The target is a glutathione S-transferase from Rosales.

Target sequence: MANPSFVDCATKVWTTKGDEHEAAKKGFLESIKLLVGELGDKPFFGGGTLGFVDVSLVSFYSWLSGCEKFGNFSVEEESPDFIAWAKRCLQKESVSRSLPDQDKVYDFVVQLRKLKGLE

Starting binder: SEEEKLEALLEFMEEMFEEVKKVVAVPTPETRERAIRVGRRLKRKAKRIGDESLVNLIELIIELLEAA

Modelled complex:
Amino acid sequence: MANPSFVDCATKVWTTKGDEHEAAKKGFLESIKLLVGELGDKPFFGGGTLGFVDVSLVSFYSWLSGCEKFGNFSVEEESPDFIAWAKRCLQKESVSRSLPDQDKVYDFVVQLRKLKGLE
Amino acid sequence: SEEEKLEALLEFMEEMFEEVKKVVAVPTPETRERAIRVGRRLKRKAKRIGDESLVNLIELIIELLEAA
């Protein structure tokens, strides 16, 4: 129950530095591998169709570019099945129209980092 | 503001995903109802901010939880 969440690790990739940043990066990538393992051969976490787990998790897709930029890694390279899953979710119009523009999210991450003195 | 909307989305991602994980781990009417209550609270906040995209996202999750 006290397991660091995927979201907690992801946000620390762009909000911390030094040892904490490196630990967050490692934890984020490990969390993605675990999620891909849970997904298995299923197209969605809900099974054959989009479920509530998929919708709650995919909302983070808009934040990935910030994590990749400031963590200096590629999710596509590390866990291509995670990106494939996210793109399958985004093919659903109800999902894609409900997520923020990645460019706006990226700009917010940059501004937040400036406020924290990281750039 | 856009900043308020993105902060609300981050709060949603943290709280809603955590509740959804609890439903998966212990799939009972009680965990599902709690997740729905959390979703409704986050939806009221999204409505106050005027974030229609986030409202729609939360409504979809609640529909899927109710159907489960």

Every structure and every verdict on binding here is a computational prediction, not a measurement.

## Step 1: position 53

Mutating S to Q at position 53 probably leaves the binder holding the target more tightly. In the binder's third helix, S53 only rests against target S98. Q53 keeps that contact and hydrogen-bonds to the backbone of target R97 and L99, so the longer reach of its amide plausibly explains the gain. This variant becomes the parent sequence.

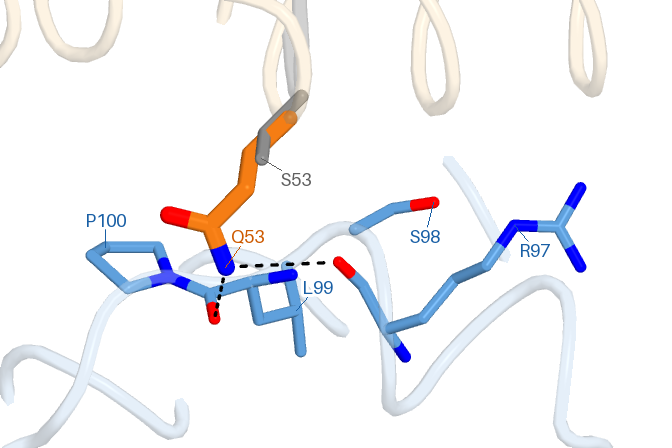
S to Q at position 53 beside target R97, S98, L99 and P100, with the old side chain gray, the new one orange and target residues blue. These views use one predicted model apiece and draw its polar contacts as dashes; the text goes by what most predictions agree on, which may be fewer bonds.

## Step 2: positions 10, 27 and 54

After L to Y at position 10, P to R at position 27 and L to M at position 54, predicted binding is better than the parent's. In the first helix, Y10 keeps leucine's contact with target W63, lies against V7, W14 and F60, and hydrogen-bonds to T11. In a binder loop, R27 reaches target F52, which proline did not, while position 54 loses a faint contact with target S98. Credit cannot be divided, and all three mutations carry forward.

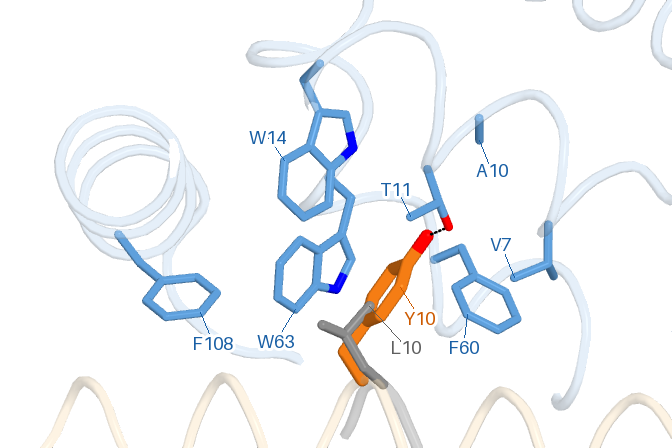
L to Y at position 10 among target V7, T11, W14, F60 and W63.

## Step 3: positions 2, 17 and 60

Once E to D at position 2, F to E at position 17 and L to Y at position 60 are introduced, the predicted binder becomes much weaker. D2 still grazes target K104, and Y60 adds target L50 and V95. E17 gives up phenylalanine's contacts with target S56, L57 and F60 for hydrogen bonds around S5 to V7. Exchanging a ring for a charge on this greasy patch may be costly, though that mutation is not isolated. The parent stays.

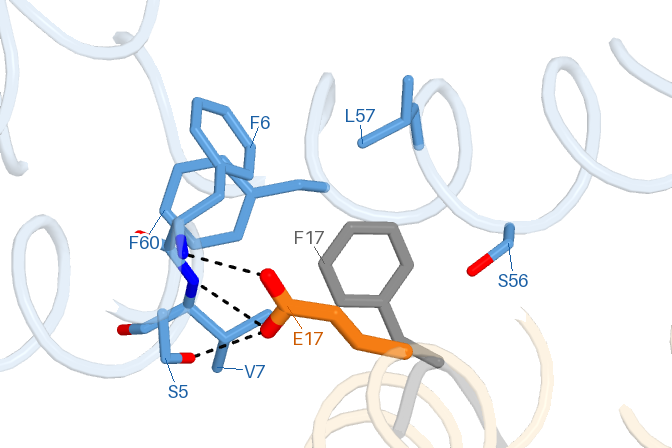
F to E at position 17 near target S5, F6, V7, S56, L57 and F60.

## Step 4: position 13

M to Y at position 13 is likely very detrimental to binding. Methionine, in the first helix, lies against target S59 and F60. Tyrosine hydrogen-bonds to both, but binder L6 and L9 lose target P100. The rigid ring may displace the start of the helix, costing more than the new bonds return. It is discarded.

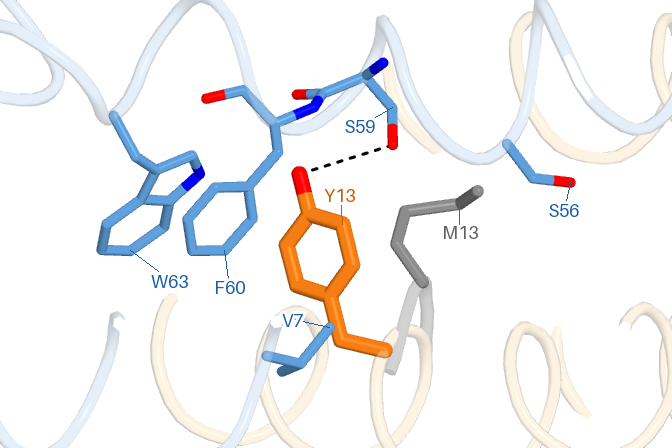
M to Y at position 13 near target V7, S59, F60 and W63.

## Step 5: positions 3, 13 and 20

Together, E to S at position 3, M to I at position 13 and V to L at position 20 probably leave the binder gripping far less tightly. The original residues meet target F108, S59 and F60, and F52, V53 and S56, respectively. The variant has no reliable placement, so contacts cannot identify the cause, and the parent stays.

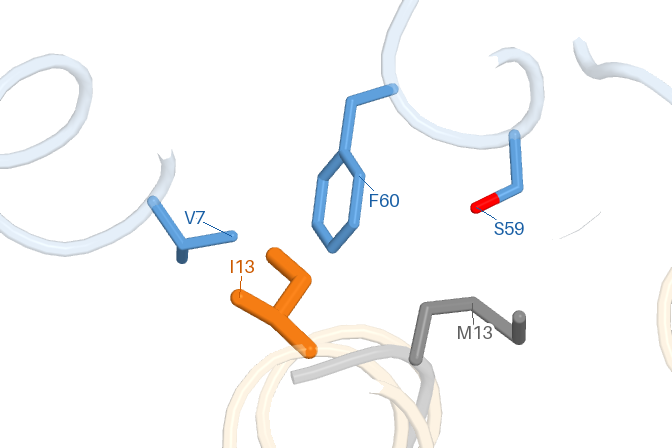
M to I at position 13, overlaid on the parent's pose, with target V7, S59 and F60.

## Step 6: positions 10 and 65

With Y to R at position 10 and L to F at position 65, predicted binding is far worse than the parent's. A charge replaces the ring beside target W14, F60 and W63, and a bulkier residue replaces the leucine on target F52. The modelled complex is too uncertain to blame either, and both are dropped.

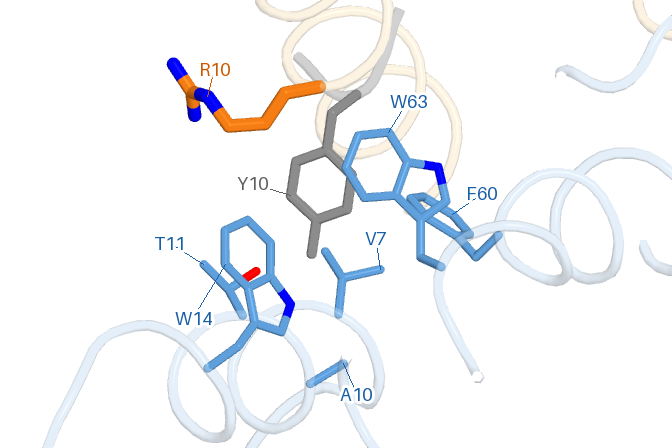
Y to R at position 10, overlaid on the parent's pose, with target T11, W14, F60 and W63.

## Step 7: positions 7, 13 and 64

Once E to L at position 7, M to Y at position 13 and L to D at position 64 are introduced, the binder is expected to be much weaker, and no dependable pose emerges. Y13 has already fared badly alone. Aspartate should also be ill suited to leucine's nonpolar site against target G51, F52 and V55, while the effect at target F108, which E7 touches, is unknown. None is kept.

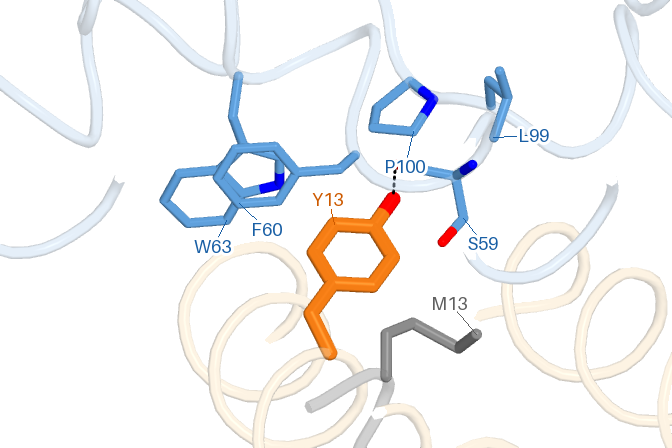
M to Y at position 13 with target S59, F60, W63, L99 and P100.

## Step 8: position 2

E to V at position 2 is likely detrimental to binding. Glutamate only brushes target K104, and valine makes no lasting contact. So small a change in contacts explains little, but a negative charge may help near a lysine, or stabilize the start of the binder's helix. The parent keeps E2.

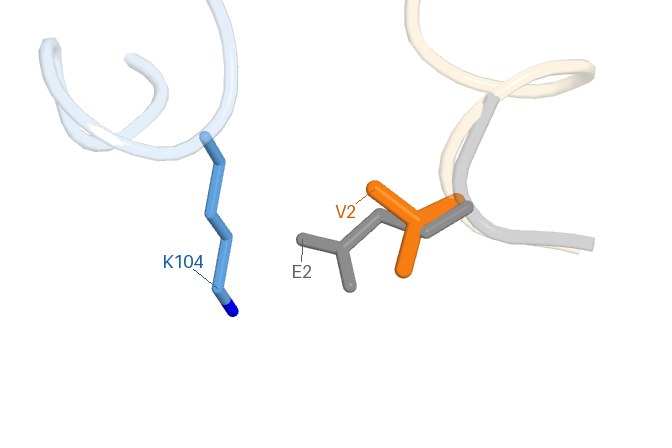
E to V at position 2 with target K104.

## Step 9: positions 7 and 10

Combining E to L at position 7 with Y to K at position 10 probably leaves the binder holding on about as tightly. L7 loosens its contact with target F108. K10 loses target V7, W14 and F60 but keeps W63 and the hydrogen bond to T11, while binder E14 picks up F60. The ring therefore seems dispensable, at least in this pairing. The parent stays.

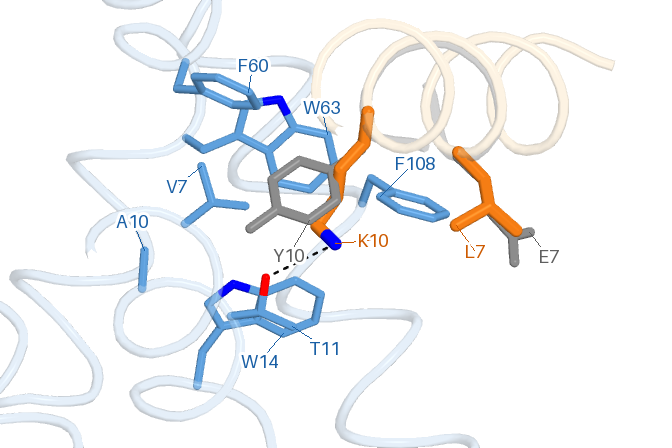
Y to K at position 10 and E to L at position 7, with target T11, W14, W63 and F108.

## Step 10: position 57

After L to N at position 57, predicted binding is worse than the parent's. From the third helix, leucine nestles against target S59, S98 and L99. Asparagine hydrogen-bonds to the serines but loses L99, suggesting that nonpolar packing is worth more here than polar bonds. L57 is retained.

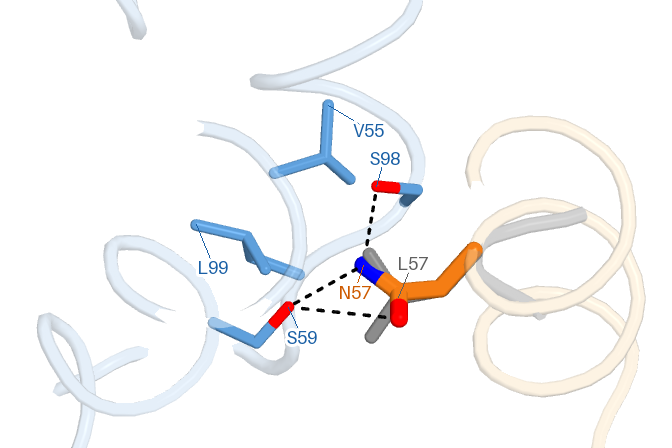
L to N at position 57 near target V55, S59, S98 and L99.

## Step 11: positions 20, 60 and 68

With V to M at position 20, L to M at position 60 and A to V at position 68, the predicted binder becomes far weaker. The original side chains cover target F52, V53, V55, S56 and S94. The replacements are all nonpolar, so shape may be the problem, but there is no trustworthy pose to confirm it. All are dropped.

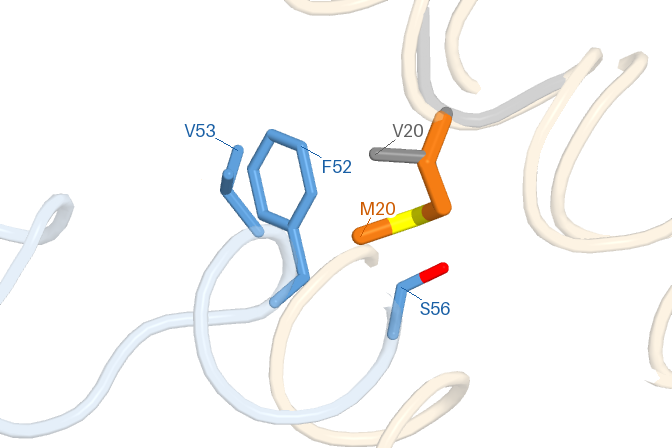
V to M at position 20, overlaid on the parent's pose, with target F52, V53 and S56.

## Step 12: position 2

E to L at position 2 is likely very detrimental to binding. Leucine touches target K104 more fully than glutamate does, so packing does not explain the loss. As with valine, the missing negative charge is a possible reason. E2 stays.

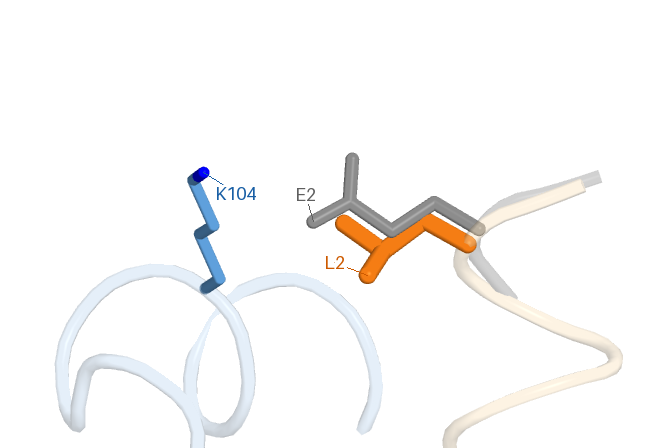
E to L at position 2 with target K104.

## Step 13: positions 10, 53 and 57

Together, Y to W at position 10, Q to Y at position 53 and L to V at position 57 probably leave the binder attached far less tightly. W10 keeps tyrosine's neighbors but loses the hydrogen bond to target T11. Y53 lies along target S98 to P100 without glutamine's backbone bonds, and the shorter V57 loses target S59 and L99. Any of these losses could matter, and the parent stays.

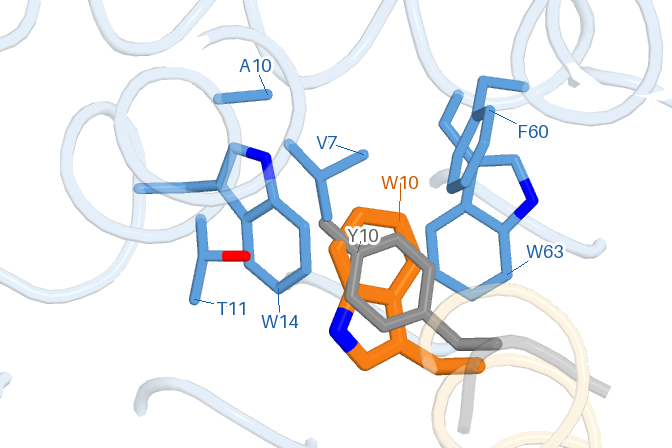
Y to W at position 10 among target V7, T11, W14, F60 and W63.

## Step 14: positions 7, 23 and 27

After E to D at position 7, V to A at position 23 and R to Y at position 27, predicted binding is much worse than the parent's. The mutations shorten the side chain on target F108 and alter two that meet target F52. The binder's placement becomes uncertain, leaving the cause unresolved, and none carries forward.

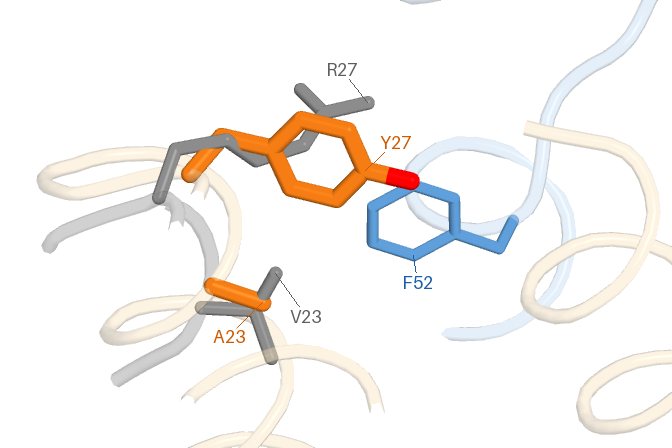
V to A at position 23 and R to Y at position 27, with target F52.

## Step 15: positions 16 and 51

Once M to Y at position 16 and D to N at position 51 are introduced, the binder is predicted to bind more tightly. M16, in the first helix, only skims target S56, whereas Y16 rests on target S59 and hydrogen-bonds to it. Position 51, in a loop, has no stable target contact either way.

The binder also shifts: its E3 moves from target F108 to L115, L6 leaves P100 and V105 and gains Q111, and L9 gains F108. Y16 may anchor this arrangement, but an indirect effect of N51 cannot be excluded. Both join the parent sequence.

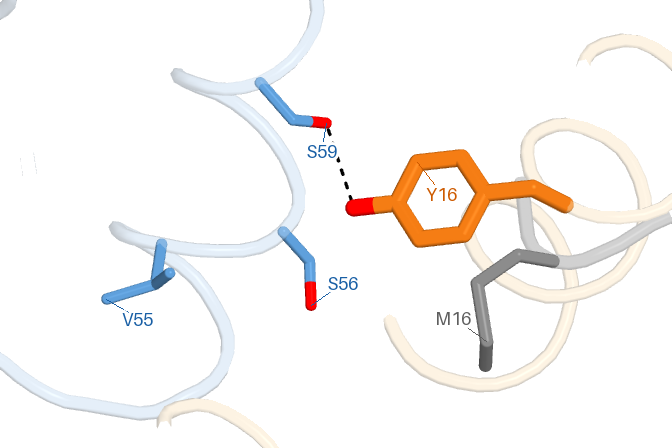
M to Y at position 16, with the old binder overlaid on the new pose, beside target V55, S56 and S59.

## Step 16: positions 3, 60 and 68

The combination of E to K at position 3, L to F at position 60 and A to L at position 68 is likely very detrimental to binding. It reverses a charge beside target L115 and enlarges the residues facing target V55, S94, V95 and F52. Crowding is conceivable, but no credible pose is available to show it. The parent stays.

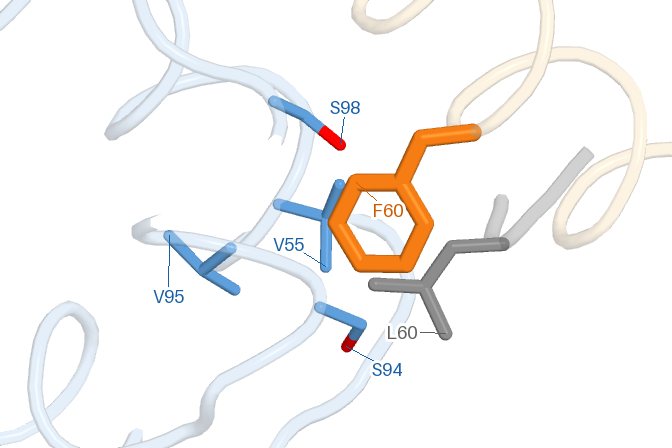
L to F at position 60 with target V55, S94, V95 and S98.

## Step 17: positions 13, 25 and 53

Together, M to Y at position 13, A to R at position 25 and Q to S at position 53 probably leave the binder holding far less tightly. Y13 adds hydrogen bonds to target S59 and W63, while R25 loses alanine's faint touch on target P4. S53 forfeits the backbone bonds to target R97 and L99, and binder K21 loses its salt bridge to target D8. The result agrees with the single mutations at positions 13 and 53, and the variant is discarded.

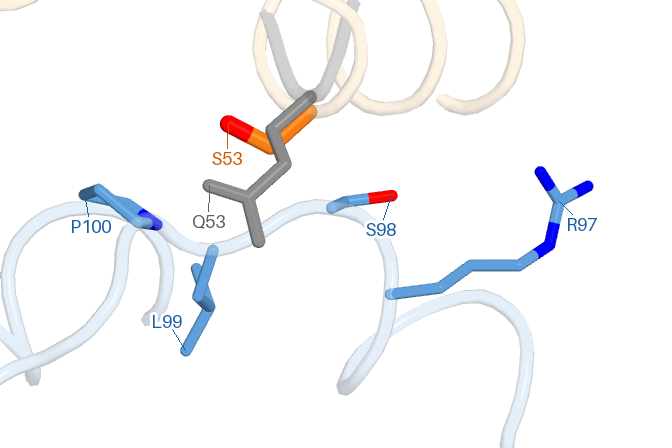
Q to S at position 53 beside target R97, S98, L99 and P100.

## Step 18: position 10

After Y to S at position 10, predicted binding is on par with the parent's. In the shifted pose, tyrosine touches target W14, F108 and L112, and serine keeps only L112. The ring's extra contacts apparently contribute little here. The parent keeps Y10.

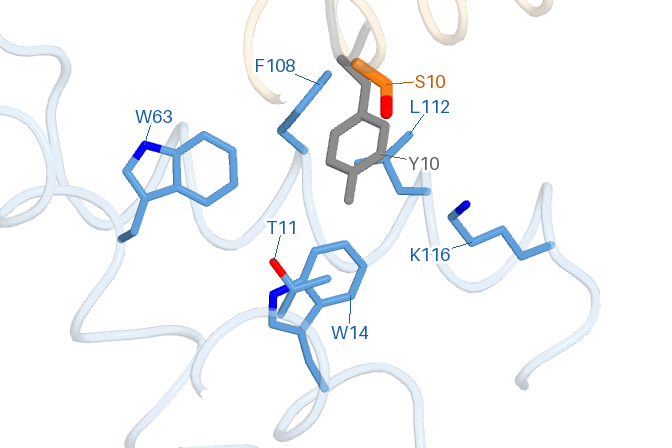
Y to S at position 10 near target W14, F108 and L112.

## The final design and the target's preferences

The best design comes from step 15 and is predicted to bind far better than the start. It carries Y10, Y16, R27, N51, Q53 and M54.

Final binder: SEEEKLEALYEFMEEYFEEVKKVVAVRTPETRERAIRVGRRLKRKAKRIGNEQMVNLIELIIELLEAA

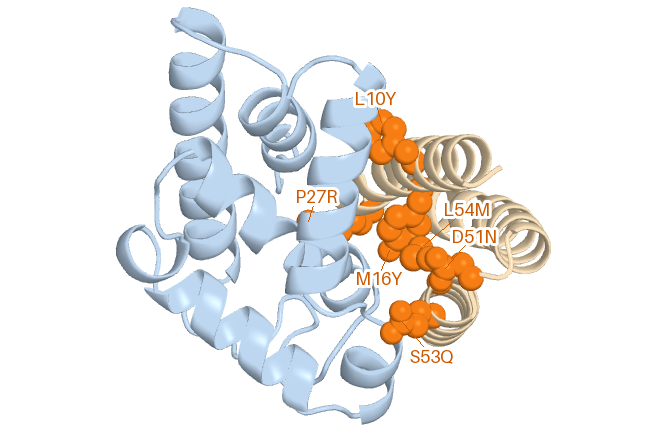
The final complex, with the target pale blue, the binder pale orange and side chains that differ from the start as orange spheres.

The predictions favor a nonpolar core with a few well-placed polar bonds. Binder M13 and F17 cover the region of target V7, F60 and W63, while L57 meets S59, S98 and L99. Binder V20, V23, L60, I61, L64, L65 and A68 line the stretch from target G51 to S56. Changes to that last group are tested only in combinations, all unfavorable, so keeping their sizes is the cautious choice.

Among polar contacts, the clearest predicted preference is glutamine at binder position 53, reaching the backbone of target R97 and L99. Tyrosine at 16, bonding to target S59, is favored alongside N51. Binder K21 and R27 form modelled salt bridges with target D8 and E38, though neither is tested alone. Position 10 tolerates even serine in the final pose.

The predictions argue against tyrosine at binder position 13, asparagine at 57 and valine or leucine in place of E2, and less directly against acids at 17 and 64. On this target, a new hydrogen bond appears to be a poor trade when it costs existing nonpolar packing.